# Nanobody mutations against a Streptomyces acyl carrier protein

The target is an acyl carrier protein from Streptomyces, possibly a single domain of a longer chain.

Target sequence: MWDVTFEKVLRASLRGLPDQVDLEADALLTRFGLDSLATVGLIAALEEAYAVVIPDEAVNPMNFRTPRTIWTVLSAARGEPTEAAG

Starting nanobody: QVQLQESGGGLVQAGGSLRLSCTYSGQTSRIRGMGWFRQAPGKERETVATILVGIGLAQYADAVKGRFTISRDNAKDTVYLEMNSLKPEDTAVYYCASFSILGRGGVEENWGQGTQVTVSS

In silico complex, binder last:
């Protein structure tokens, strides 16, 4: 669904998820330590990695619950249409 | 560079309430999160409550869940901590902090001077 860069950046913001365990698209990331403060760090890392600015209205807990929702926010910020993986 | 100013601390009896305010100024458009932290004498500073920009669900330390509420008023550039059912163990210096995103992937932490909260039995 997402590229290798996204997965690497997201995993760096998580705790308690072994490298060998798949990161499921609908996993609730609060289970892996993604609290409000960690989310700020994640946004900073994503903006740097993709050279985008995530707008204020997209910065809320509903959009940062799962890898799928974060990828959707990032894809919209990059000007890419959001769609299911083919 | 965000400047933060706390107010609202003081002496209160156990079971009482206080509201802390933190006004922020400077490069506030880069702020993505804010929070309240506290430090009791001889202890390390600990997180009390944090909130994201927007309609964020707040995160709270277990010791304050159900008693404290963090909120943000964007029109007044102010973040609040409503403290209810205060206990002597809540006695500490309370700090406001902001977390701004730098353009190179870093997060800039900015801290206020702190405000004393003392809860007497």
């Amino acid at each position: 669904m997402w590229d290798v860069t996204f997965e690497k950046v997201l995993r760096a913001s998580l705790r308690g998820l072994p490298d060998q365990v798949d990161l499921e698209a609908d996993a609730l990331l609060t289970r892996f330590g993604l609290d409000s403060l960690a989310t700020v760090g994640l946004i900073a890392a994503l903006e740097e990695a993709y050279a985008v600015v995530i707008p204020d209205e997209a910065v809320n807990p509903m959009n940062f619950r799962t890898p799928r929702t974060i990828w959707t926010v990032l894809s919209a910020a990059r000007g890419e249409p959001t769609e299911a993986a083919g | 560079q965000v400047q933060l100013q706390e107010s609202g601390g003081g002496l209160v009896q156990a079971g009482g309430s206080l509201r802390l305010s933190c006004t922020y100024s400077g490069q506030t458009s880069r702020i993505r999160g804010m929070g309240w932290f506290r430090q009791a004498p001889g202890k390390e500073r600990e997180t009390v409550a944090t909130i994201l920009v927007g309609i964020g669900l707040a995160q709270y330390a277990d010791a304050v869940k159900g008693r404290f509420t963090i909120s943000r008023d964007n029109a007044k550039d102010t973040v609040y901590l409503e403290m209810n059912s205060l206990k002597p163990e809540d006695t500490a210096v309370y700090y406001c902090a902001s977390f701004s995103i730098l353009g190179r992937g870093g997060v800039e932490e900015n801290w206020g001077q702190g405000t004393q909260v003392t809860v007497s039995s």

The site combines a largely hydrophobic helical face (Ser36, Leu37, Val40, Ile43, Ala44), the acidic residues Glu47, Glu48 and Asp56, and a neighbouring stretch that includes Ile54, Val59, Asn60 and Pro61. Numbering runs sequentially along each chain and follows no antibody scheme. All structures and binding effects described here come from computer prediction, not from experiment. Each candidate is made from the incumbent, the best design so far, and compared with it.

Candidate 1. With G33L in CDR1 and I101T in CDR3, predicted affinity increases greatly. Gly33 only grazes the target's Val40, whereas leucine lies against Ser36, Leu37 and Val40. Thr101 gives up isoleucine's packing on Val40 and Ile43, keeps Ala44 and hydrogen-bonds to Glu47. The binder's Arg32 also gains a salt bridge to Glu47 and a hydrogen bond to the Ile54 backbone, while its Leu52 and Gln59 lose some packing. Covering the hydrophobic face and pairing with its acidic edge may both help. The two mutations enter the incumbent.

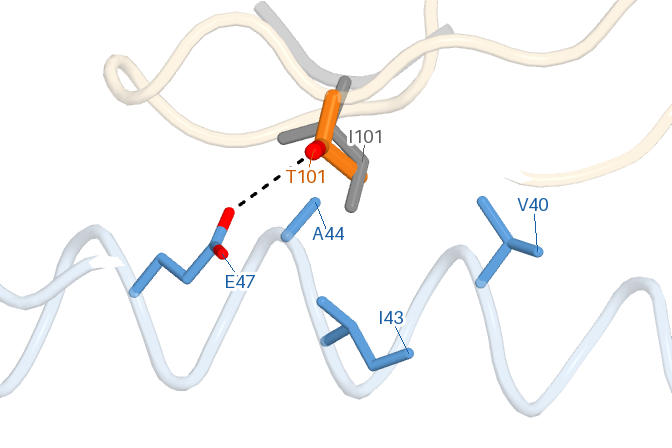
I101T beside target Val40, Ile43, Ala44 and Glu47, with the old side chain gray, the new one orange and target residues blue. Dashes in these pictures mark polar contacts in a single prediction; the text counts only contacts that most of the models share.

Candidate 2. G103S and E109P, both in CDR3, are predicted to impair binding severely. No reliable pose emerges. In the incumbent, Gly103 just brushes the target's Glu48 and Glu109 makes no stable contact, so lost contacts offer little explanation. Proline may restrict the loop's backbone unfavorably.

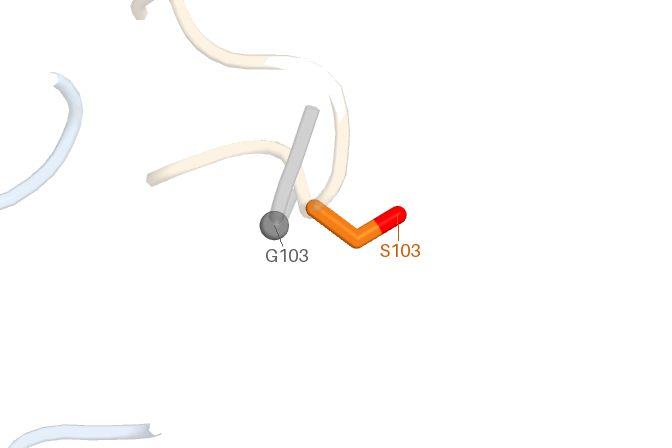
G103S, with no target residue near enough to be drawn.

Candidate 3. Pairing L57F in CDR2 with G103S is superior by the score, and both are carried forward. Phe57 rests on the target's Pro61 as leucine does, and aromatic rings often stack well against proline. The binder's Leu52 regains Ser36 and its Ile55 reaches Pro61. Ser103 has no lasting contact, so the ring is the likelier contributor. Serine's tolerance here also points to E109P as the problem in candidate 2.

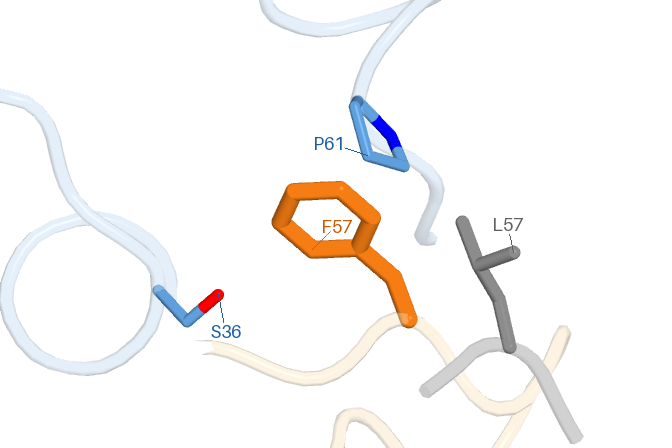
L57F with target Ser36 and Pro61.

Candidate 4. Predicted affinity falls sharply with R30M in CDR1 and F57V. The binder's Arg30 forms a salt bridge with Glu47 and packs against Val53; neutral methionine keeps neither. Val57 still meets the target's Pro61, but Ile55 no longer does. The lost charge pair and the smaller side chain could each be costly.

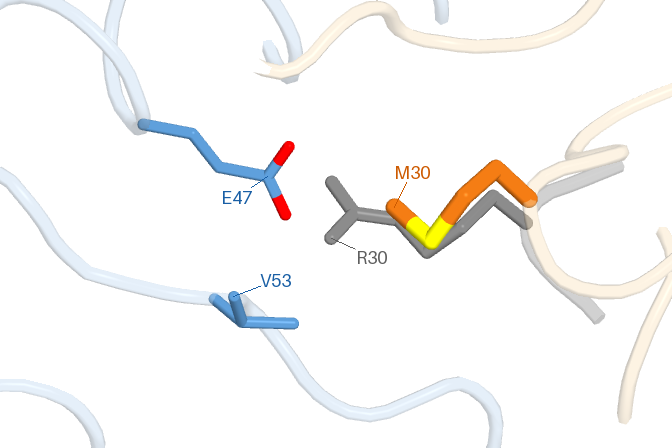
R30M with target Glu47 and Val53.

Candidate 5. L33Y with F99M in CDR3 is far inferior by the score. Leu33 and Phe99 both cover the target's Leu37 in the incumbent, and with both replaced the complex cannot be modelled with confidence. Tyrosine may crowd this patch, or flexible methionine may substitute poorly for a ring.

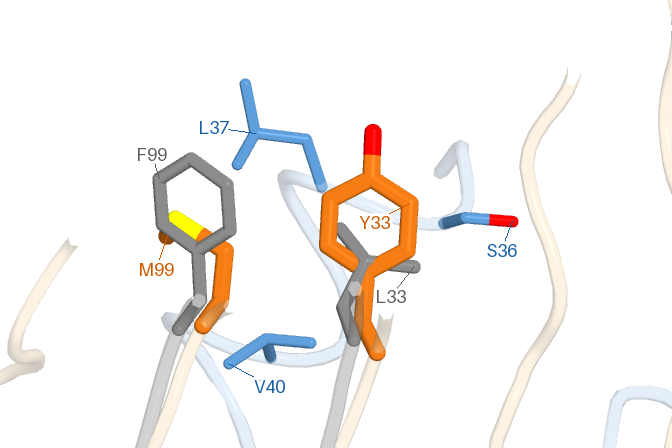
L33Y and F99M with target Ser36, Leu37 and Val40.

Candidate 6. R104Y and G106L in CDR3 leave predicted affinity essentially unchanged, and neither is kept. Arg104 only skims the target's Glu48, to which Tyr104 makes a hydrogen bond through its backbone. Leu106, like glycine, hardly reaches Ala44. This part of the loop seems peripheral.

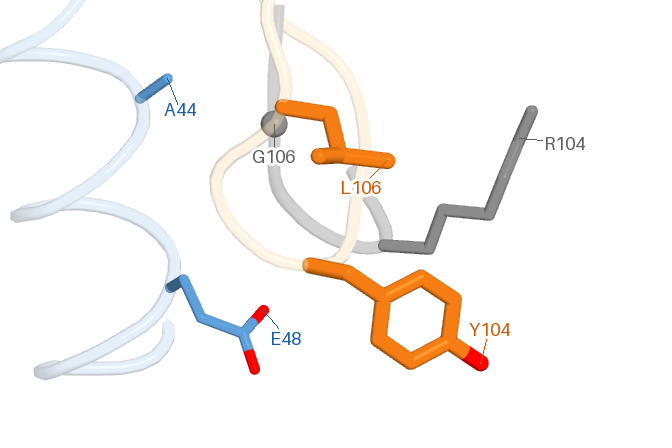
G106L and R104Y with target Ala44 and Glu48.

Candidate 7. With S29G and R32K in CDR1, predicted affinity decreases. Position 29 stays at the fringe of the target's Asp56. Lys32 retains the Val40 packing and the Asp56 salt bridge but loses Glu47 and the Ile54 backbone. Charge alone is apparently insufficient, perhaps because arginine's broad guanidinium group can serve several partners at once.

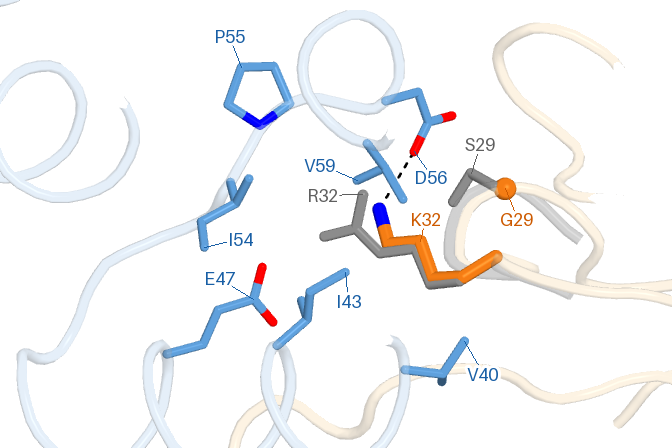
R32K and S29G with target residues including Val40, Glu47, Ile54 and Asp56.

Candidate 8. L52V and Q59L in CDR2 are predicted to impair binding. The shorter Val52 trades the target's Ser36 and Pro61 for Val59. The binder's Gln59 hydrogen-bonds to Ser36, including its backbone, which a leucine side chain cannot do. Both mutations loosen the hold on Ser36, a plausible cause of the decline.

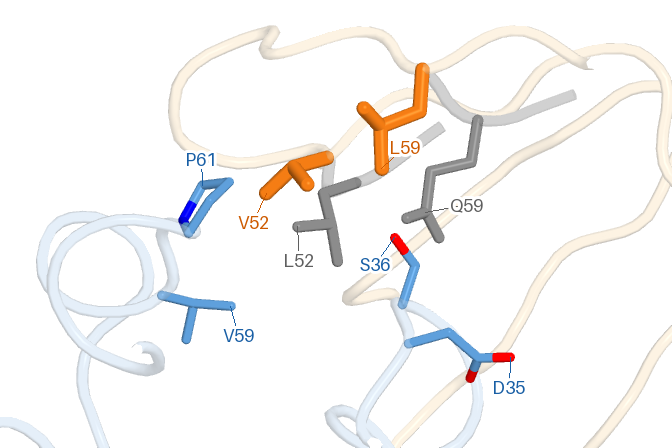
L52V and Q59L with target Asp35, Ser36, Val59 and Pro61.

Candidate 9. On its own, R32F makes predicted affinity fall steeply. No dependable pose is found. Phenylalanine can supply neither arginine's salt bridges to the target's Glu47 and Asp56 nor its bond to the Ile54 backbone, and this isolated mutation suggests that the interface relies on that network.

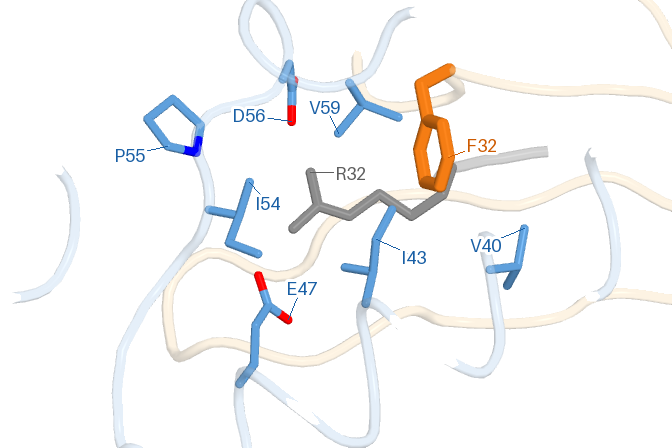
R32F with target residues including Val40, Glu47, Ile54 and Asp56.

Candidate 10. I55L in CDR2 with T101H is much inferior by the score. Leu55 slips from the target's Asn60 and Pro61 to a glancing contact with Glu57 and Asn60, and Phe57 picks up Asn60. His101 packs on Val40, Ile43 and Ala44 and bonds to the Val40 backbone, but lacks threonine's bond to Glu47. The binder's Arg30 loses Glu47 too, so the extra packing may come at the expense of polar pairing.

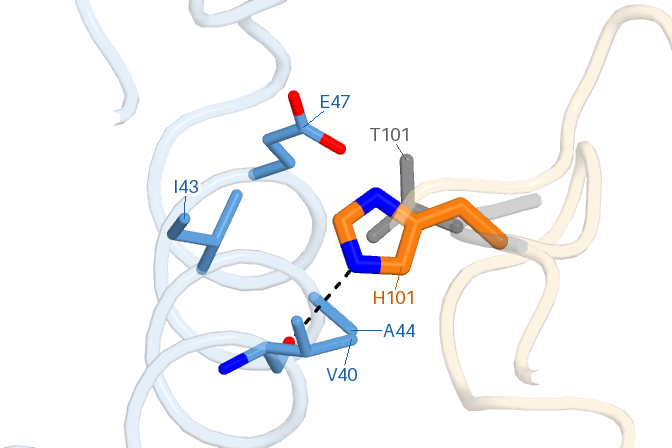
T101H with target Val40, Ile43, Ala44 and Glu47.

Candidate 11. For L33Y with G105F in CDR3, predicted affinity decreases greatly. Tyr33 reaches the same target residues as leucine, yet Leu52 loses Ser36 and the binder's Gln59 loses its bond to that residue's backbone. The larger ring may displace these neighbours. Phe105 finds no stable partner and could also disturb a turn suited to glycine.

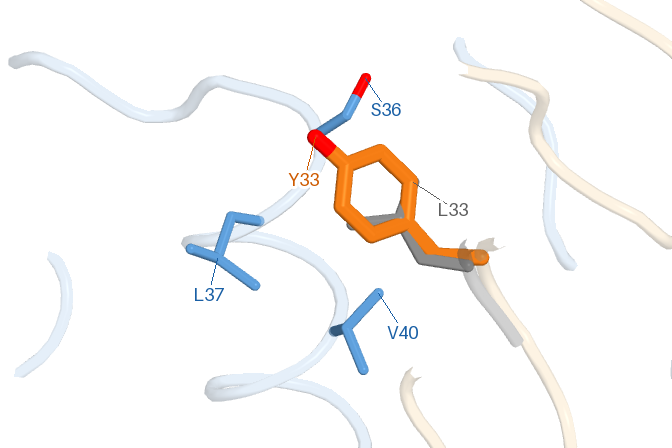
L33Y with target Ser36, Leu37 and Val40.

Candidate 12. I55S is predicted to improve binding and joins the incumbent. Serine keeps isoleucine's contact with the target's Asn60 and gives up Pro61, which Phe57 still covers. The contacts do not explain the gain, though a small polar side chain may sit more comfortably beside asparagine.

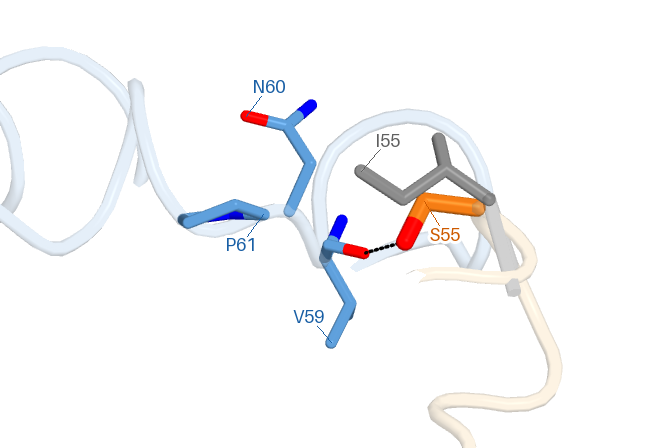
I55S with target Val59, Asn60 and Pro61.

Candidate 13. With S55L, predicted affinity falls. Leucine touches the target's Asn60 just as serine does, so the contacts again give no reason. Serine now outranks both isoleucine and leucine in single mutations, suggesting that hydrophobic bulk is unhelpful here.

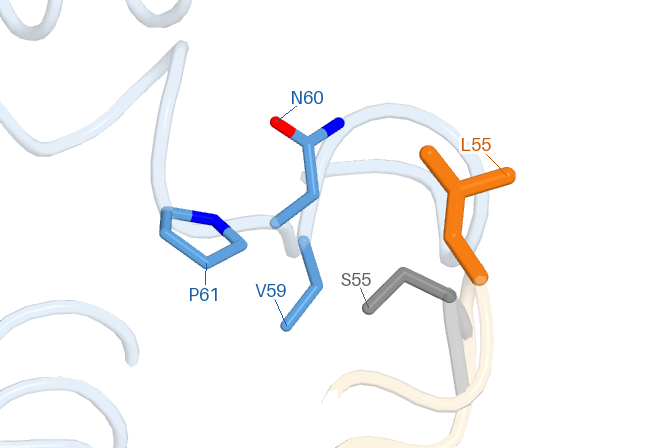
S55L with target Val59, Asn60 and Pro61.

Candidate 14. L33F and F57R are predicted to impair binding heavily. The model cannot place the nanobody with confidence. Phe33 may be too large for leucine's place over the target's Ser36, Leu37 and Val40, while Arg57 substitutes a charged chain for the ring on Pro61. Their effects cannot be separated.

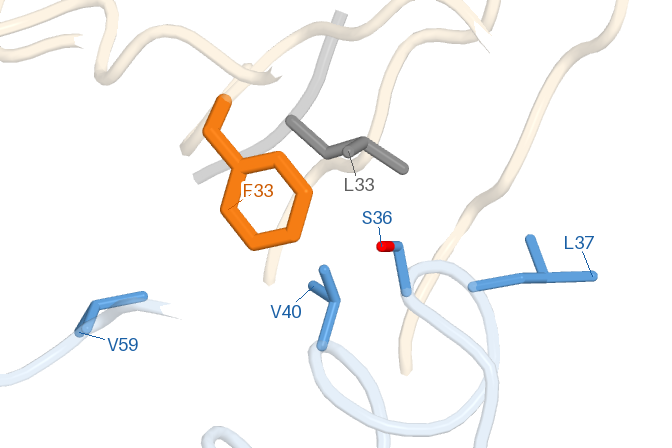
L33F with target Ser36, Leu37, Val40 and Val59.

Candidate 15. R32Q with G105I lowers predicted affinity by a wide margin. Gln32 keeps the target's Val40, but offers Asp56 only a neutral hydrogen bond and misses Glu47 and Ile54. Ile105 loses glycine's faint contact with Ala44 and Glu48. The result fits a need for arginine at 32, although the CDR3 mutation may contribute.

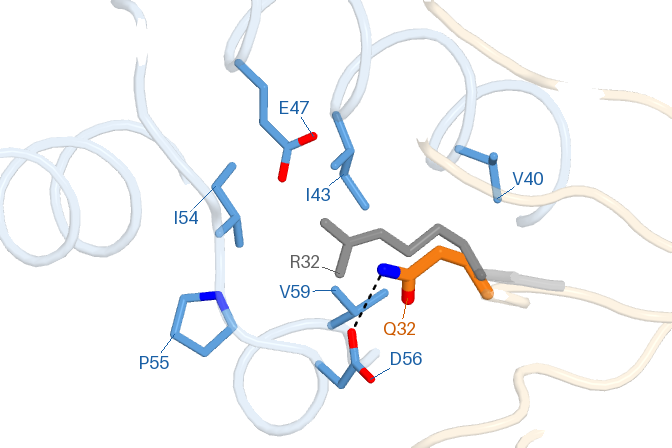
R32Q with target residues including Val40, Glu47, Ile54 and Asp56.

Candidate 16. Combining L52D and F57I is far inferior by the score. Asp52 leaves the target's Ser36 and merely skirts Val59, Asn60 and Pro61, and the binder's Gln59 loses its bond to the Ser36 backbone. Ile57 remains on Pro61, without a ring. A carboxylate probably suits this acidic, partly hydrophobic site poorly.

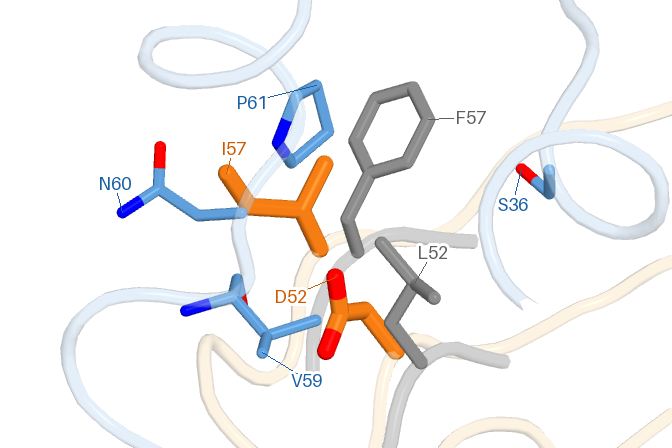
L52D and F57I with target Ser36, Val59, Asn60 and Pro61.

Candidate 17. Predicted affinity decreases with R32F and the CDR2 mutation V53L. This time Phe32 is modelled against the target's Val40, Ile43, Asp56 and Val59, while Leu53 loses valine's slight contact with Asp56. Nonpolar packing evidently fails to replace arginine's polar network. The contacts leave unclear why the decline is milder than in candidate 9.

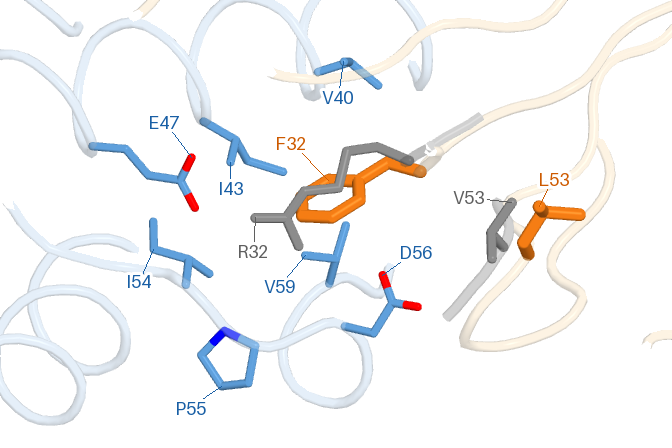
R32F and V53L with target residues including Val40, Ile43, Asp56 and Val59.

The best design overall is candidate 12, carrying G33L, I55S, L57F, I101T and G103S. It is far superior to the start by the score, and its predicted interface is moderately confident.

Final sequence: QVQLQESGGGLVQAGGSLRLSCTYSGQTSRIRLMGWFRQAPGKERETVATILVGSGFAQYADAVKGRFTISRDNAKDTVYLEMNSLKPEDTAVYYCASFSTLSRGGVEENWGQGTQVTVSS

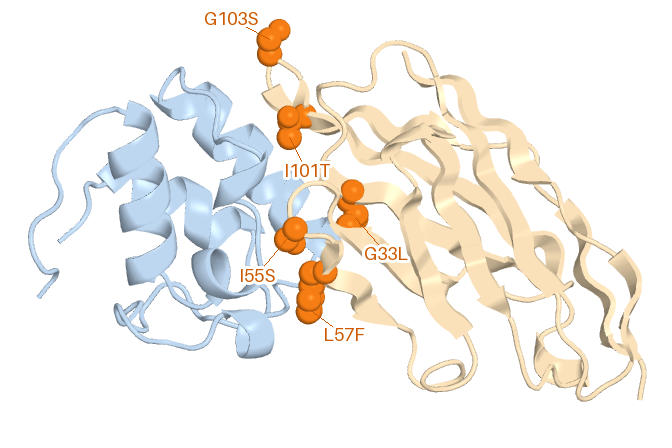
The final complex, with the target pale blue, the binder pale orange and side chains that differ from the start as orange spheres.

Against this target, the predictions favor arginine at binder position 32, lying on Val40 and linking Glu47, Asp56 and the Ile54 backbone. Beside it, Leu33, Phe99 and Val107 cover the hydrophobic face around Leu37 and Val40, and a small Thr101 sits on Ala44. Leu52 and the hydrogen-bonding Gln59 hold the target's Ser36, an aromatic Phe57 covers Pro61, and a small polar Ser55 meets Asn60.

The clearest things to avoid, each tested alone, are phenylalanine at 32 and large aliphatic side chains at 55. On evidence from paired mutations only, the predictions also disfavor lysine or glutamine at 32, aromatics at 33, valine or aspartate at 52, leucine at 59, bulk at 101 or 105, proline at 109, and the loss of Arg30 or the Phe57 ring.